A minibinder against a Paenibacillus leucine-rich repeat domain

The binder covers a row of strands and their adjoining loops on a leucine-rich repeat domain-containing protein from Paenibacillus. This surface mixes leucines and aromatic rings with serines and charged side chains.

The target: MESLLISDNQIRSLEPLKNLRNLTSLLASRNQVSDLSPLQKTNLEWIIMDHNRIQDLTPLKNHPTLQYLYLQNNLIQDIAVLETMPHLTEVYLGNNPLNEHAEQVVKNLEKNGVIVSLEINEADESK

The starting binder, 68 residues long and our first lead: MERVTEEDKQRVLDRAVELLEEHPGASPEARQEVADLARQAYEQAPTLSRFELRVVIRIMRRILERSQ

Folding the sequences together gives this model.
Amino acid sequence: MESLLISDNQIRSLEPLKNLRNLTSLLASRNQVSDLSPLQKTNLEWIIMDHNRIQDLTPLKNHPTLQYLYLQNNLIQDIAVLETMPHLTEVYLGNNPLNEHAEQVVKNLEKNGVIVSLEINEADESK
Amino acid sequence: MERVTEEDKQRVLDRAVELLEEHPGASPEARQEVADLARQAYEQAPTLSRFELRVVIRIMRRILERSQ
């Protein structure tokens, strides 16, 4: 189990991470990442990427190991893919421009025991 | 931006020690992983938020819990 802590670094691309099969935790908040496709085949369990430019979550479809997603302050509209993730446990989505279908997705996730936060007080970056 | 103080950095190390003591049955590999993560968080603290340090502590706890 390895962790990579690279927050606040003006990173645009996660391509260097795509073959790191031992990486289970990624803290990369306050970067400029939009493309999650490098993480598609990782064994990540924790992603903390608040304050990035993420819109498209489809690379995470059916992701086999992800449990904890911190994606506050991004550009995410469609979260339907989260329902496909078999081990998802907690997801933090405060301050994203979620679309009209998100409320139903959240209800479905919560019914399956997933903790979903749409508030920003736990990820308050203003302090 | 919330700035991490020297006390916040020390708290990560202290919490790692406490967690190791709380999980005496954890495997040697899990114990090493927690020590490595604590050291990395201590060294990278200027680029982390206090919120992220709390998440690091949660990760350390999960590593130890799984190995018991």

All structures and binding effects here are computed predictions, not measurements. Each candidate makes replacements in the current lead and is compared with it.

Q: Should the L48W+E52L candidate bind worse than the current lead?

A: Yes, it is predicted to bind far worse. The binder's E52, on helix 3, hydrogen-bonds to target S7 and S29, forms a salt bridge with R30 and rests against L27. Leucine offers only nonpolar contact, with target L27 and I48. In the binder's loop, W48 leans on target L5, while binder Q40 and T47 lose their hydrogen bonds.

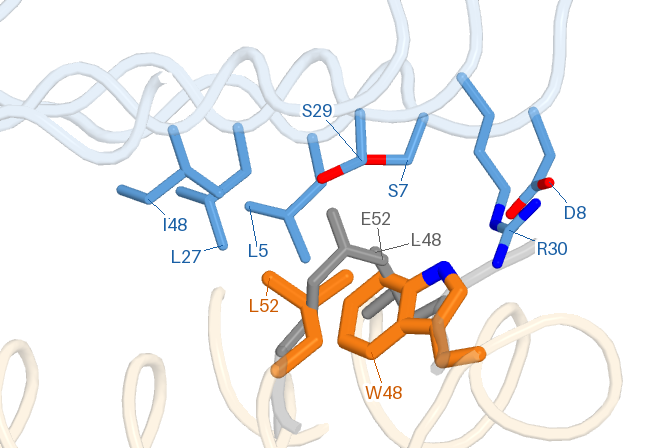
E52L and L48W near target L5, S7, S29 and R30, with old side chains gray, new ones orange and target residues blue. Each close-up shows one of several predicted models, with close polar atoms joined by dashes; the discussion ignores those that don't recur across predictions.

Q: Does Q40E+E52D help or hurt?

A: It hurts predicted binding badly. On helix 2, binder Q40 hydrogen-bonds to the backbone of target S3 and L5; glutamate, lacking the amide donor, merely touches L5. The shorter D52 retains only target L27. New contacts with target E122 and E125 apparently do not compensate.

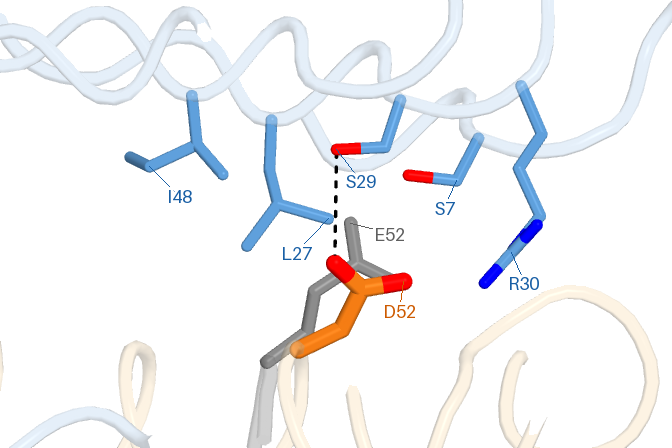
E52D near target S7, L27, S29 and R30.

Q: Any binding penalty from L48I?

A: None is predicted, and no bonus either. Both side chains only graze target L5, S7 and R30, so a similar hydrophobic residue probably changes little.

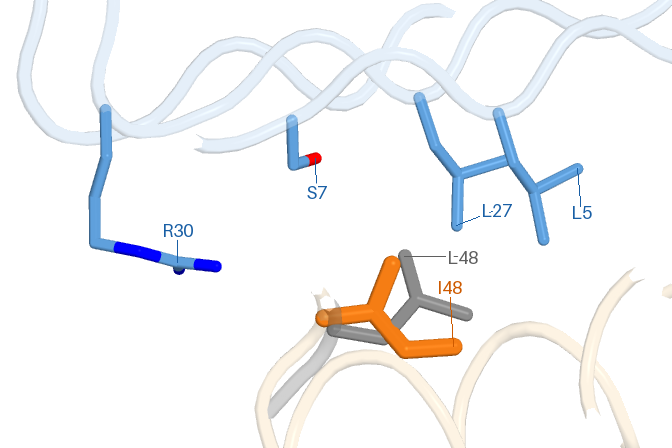
L48I near target L5, S7, L27 and R30.

Q: Does the E52D candidate bind more tightly than the current lead?

A: No, modelled binding is weaker. Aspartate keeps the salt bridge with target R30 but loses S7, S29 and L27. Being one carbon shorter, it seems unable to reach all of glutamate's partners at once.

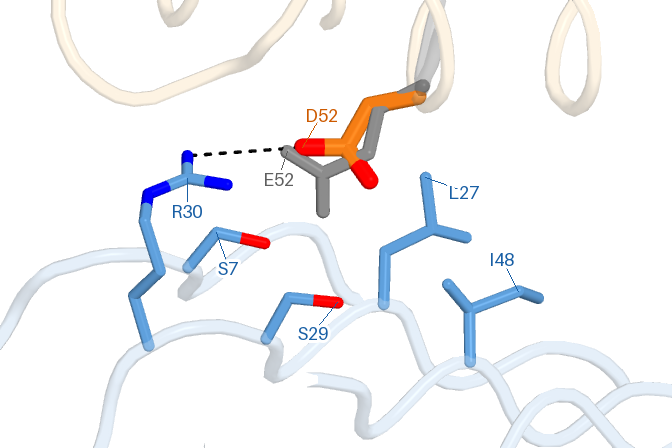
E52D beside target S7, L27, S29 and R30.

Q: Would E2D+E52P strengthen the binder's grip?

A: No, the predicted grip is far weaker. The binder's E2, in a loop, only brushes target E125 in the lead. Proline at 52 removes the carboxylate and may disturb helix 3, but the complex is too uncertain for us to read new contacts.

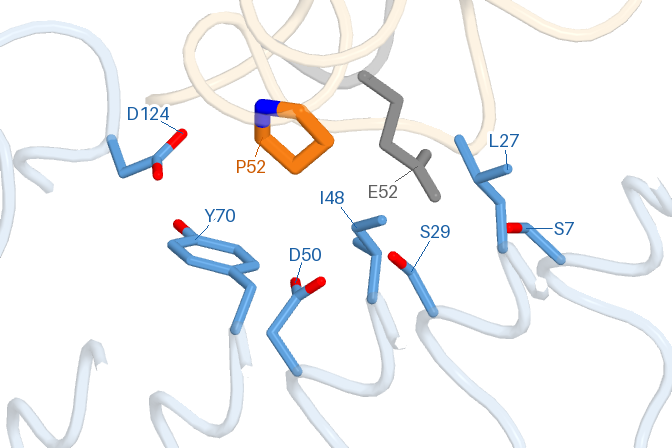
E52P near target S7, L27 and S29.

Q: Does E52L enhance binding?

A: No, it reduces predicted binding. Leucine gives up the hydrogen bonds and salt bridge and scarcely reaches target S7 and I48. Despite some gains elsewhere, a nonpolar side chain appears ill suited to this polar patch.

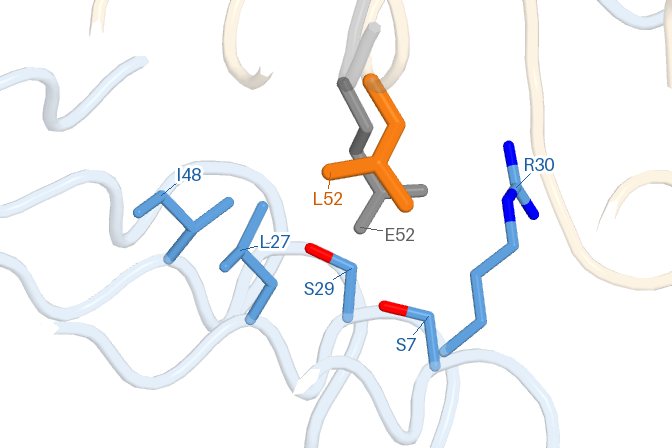
E52L near target S7, S29, R30 and I48.

Q: Should we expect S49Y+E52K to bind worse than the current lead?

A: Yes, far worse in the prediction. The binder's loop residue S49 lies at the edge of target R30, and lysine at 52 would bring a positive charge toward that arginine. Repulsion is plausible, as is crowding by tyrosine, but no reliable arrangement emerges.

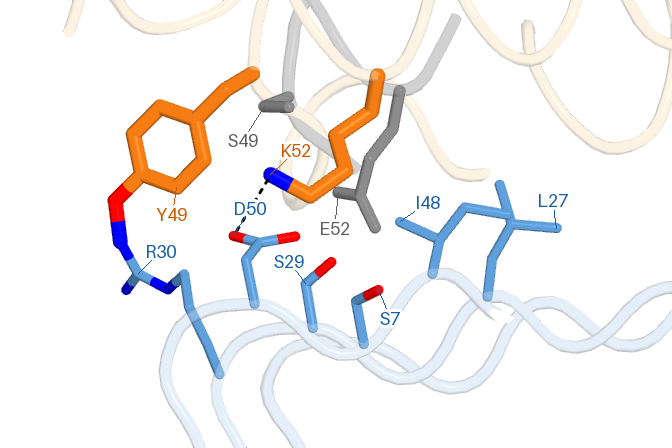
E52K and S49Y near target S7, S29, R30 and D50.

Q: Is E33R+L48A a help or a hindrance?

A: A hindrance to predicted binding. On helix 2, binder E33 touches target M1 and hydrogen-bonds to its backbone; arginine lies against target E2 instead. The small A48 no longer brushes target L5 or L27, and binder Q40 loses its bond to L5. We cannot assign the loss to either replacement.

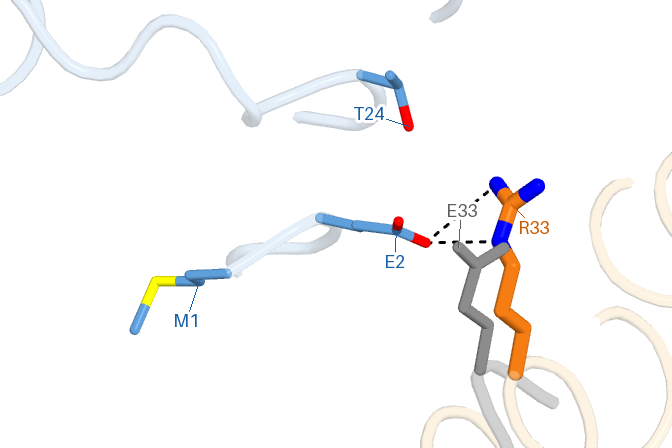
E33R near target M1, E2 and T24.

Q: Does Q40T carry a binding penalty?

A: The prediction shows neither penalty nor bonus. Threonine loses the hydrogen bonds to the backbone of target S3 and L5 but still sits against L5. Those bonds therefore seem dispensable here.

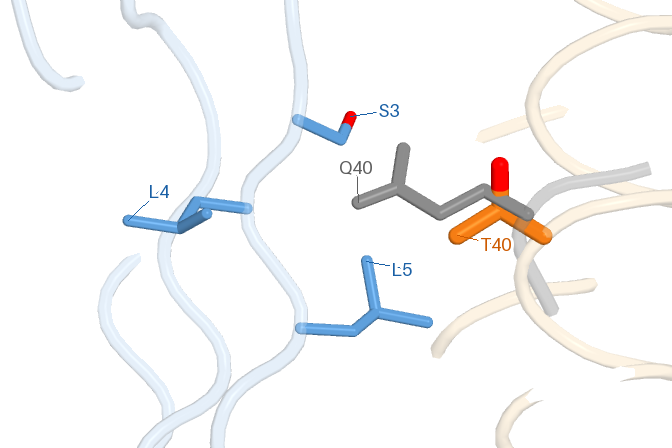
Q40T near target S3, L4 and L5.

Q: Is binding tighter with E33R+E52Q?

A: No, it is computed to be far weaker. Glutamine has glutamate's length but no charge for a salt bridge with target R30. That may matter, though binder position 33 changes too and the modelled complex is unreliable.

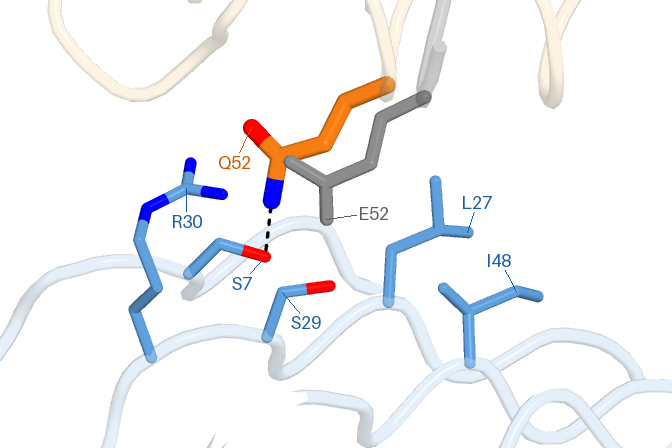
E52Q near target S7, S29 and R30.

Q: Would I59F give the binder a firmer hold?

A: No, the expected hold is far weaker. The binder's I59, on helix 3, nestles against target W46. A rigid aromatic ring may not fit there, although no trustworthy placement of the binder is available to show it.

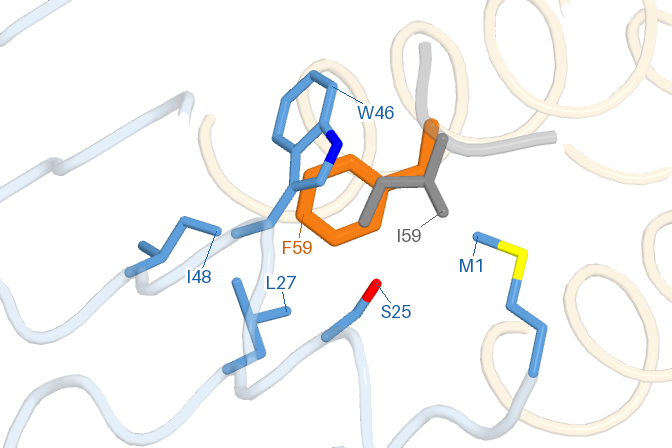
I59F near target S25, L27, W46 and I48.

Q: Does V4P+E52D improve binding?

A: No, predicted binding falls. The binder's loop position 4 has no consistent target contact with either residue. D52 reaches target S7 and R30 this time, but still misses S29 and L27, again suggesting that length matters.

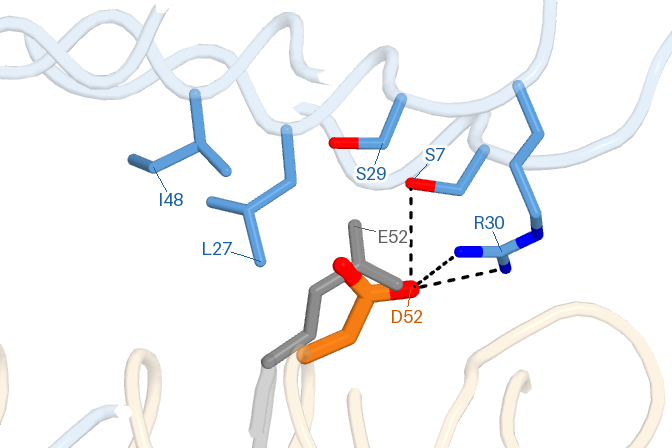
E52D alongside target S7, L27, S29 and R30.

Q: Should E2M+V55T bind worse than the current lead?

A: Yes, it is modelled as far worse. Binder M2 settles against target E125. On helix 3, T55 meets the same target residues as valine: W46, I48 and Y70. The contacts do not explain the drop, but burying a hydroxyl on this hydrophobic patch could be costly.

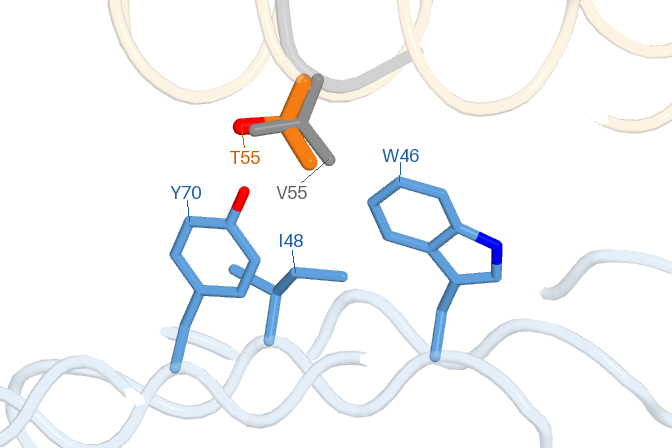
V55T near target W46, I48 and Y70.

Q: Does T47N help or hurt?

A: It helps predicted binding, and this candidate becomes the current lead. At the end of helix 2, both residues hydrogen-bond to target R30 through their own backbone. The unchanged contact leaves the gain unexplained; asparagine may simply suit the helix end better.

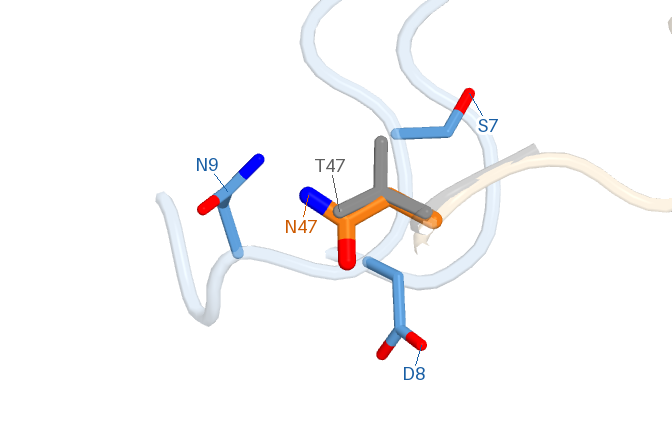
T47N near target S7, D8 and N9.

Q: Any penalty from E33R+V55I?

A: None; the prediction is a bonus, and both replacements join N47 in the current lead. Binder R33 trades target M1 for contact with E2 and a hydrogen bond to T24. I55 keeps target W46, I48 and Y70, and its extra carbon may fill that patch better. Neither replacement is tested alone, so the credit belongs to the pair.

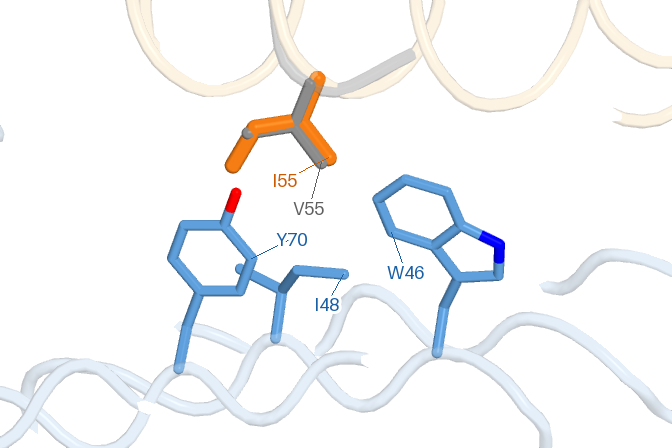
V55I near target W46, I48 and Y70.

Q: Does F51Q+R58K bind more tightly than the current lead?

A: No, predicted binding is essentially unchanged, so the lead stays. On helix 3, binder F51 lies against target Y70 and N121, whereas glutamine only skims D50, Q72 and D124. K58 preserves arginine's contact with target W46, hydrogen bond to Y70 and salt bridge with E90, which may explain the tolerance.

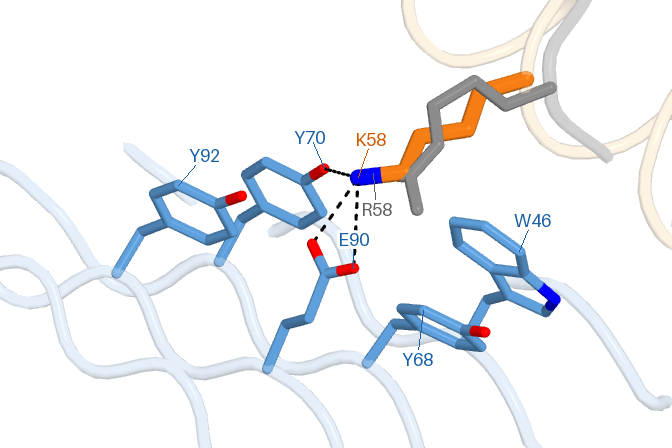
R58K near target W46, Y70 and E90.

Q: Would N47D+I59K strengthen the grip?

A: No, it greatly weakens the predicted grip. Binder D47 keeps its backbone bond to target R30 but loses the lead's contact with D8, perhaps through charge repulsion. K59 gains hydrogen bonds to target S3, T24 and S25, yet puts a charge beside W46, and binder L37 and Q40 lose interactions with target L5. Either replacement could be responsible.

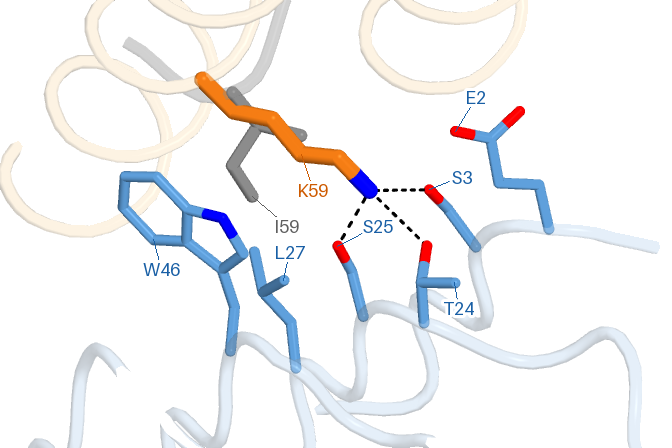
I59K near target S3, T24, S25 and W46.

The best design overall carries E33R+T47N+V55I. It has a confidently modelled interface and is predicted to bind far better than the start.

Its sequence: MERVTEEDKQRVLDRAVELLEEHPGASPEARQRVADLARQAYEQAPNLSRFELRIVIRIMRRILERSQ

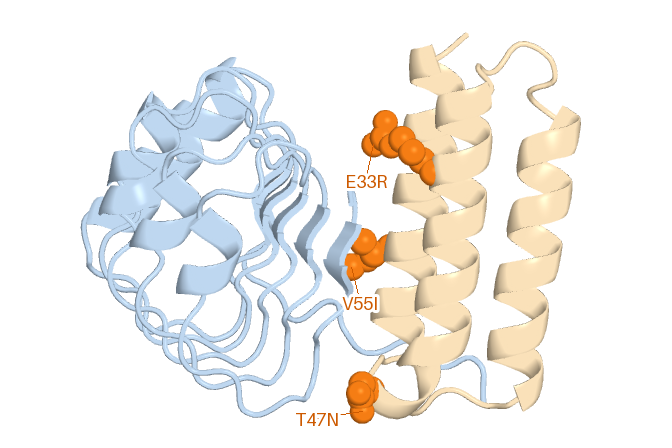
The final complex, with the target pale blue, the binder pale orange and side chains that differ from the start as orange spheres.

What, then, does this target want? The predictions favor glutamate at binder position 52, with the charge and reach to engage target S7, S29 and R30 together. Every candidate that replaces it fares worse. They also favor branched hydrophobic side chains at binder positions 55 and 59, against the patch around target W46, with isoleucine at both in the best design. Nearby, a long positive side chain at binder position 58 pairs with target E90, while binder R62 covers W46 and Y68, and binder R66 pairs with E45.

On helix 2, the predictions favor asparagine at 47, and arginine at 33 when accompanied by I55. Binder L37, Q40 and Q44 cover target L5. There is some freedom: Q40T, L48I and the pair F51Q+R58K each leave predicted binding about level. Avoid shortening or neutralizing binder E52 and placing phenylalanine at 59. Be wary too of threonine at 55 and of lysine at 59 or aspartate at 47, though that evidence comes only from paired replacements.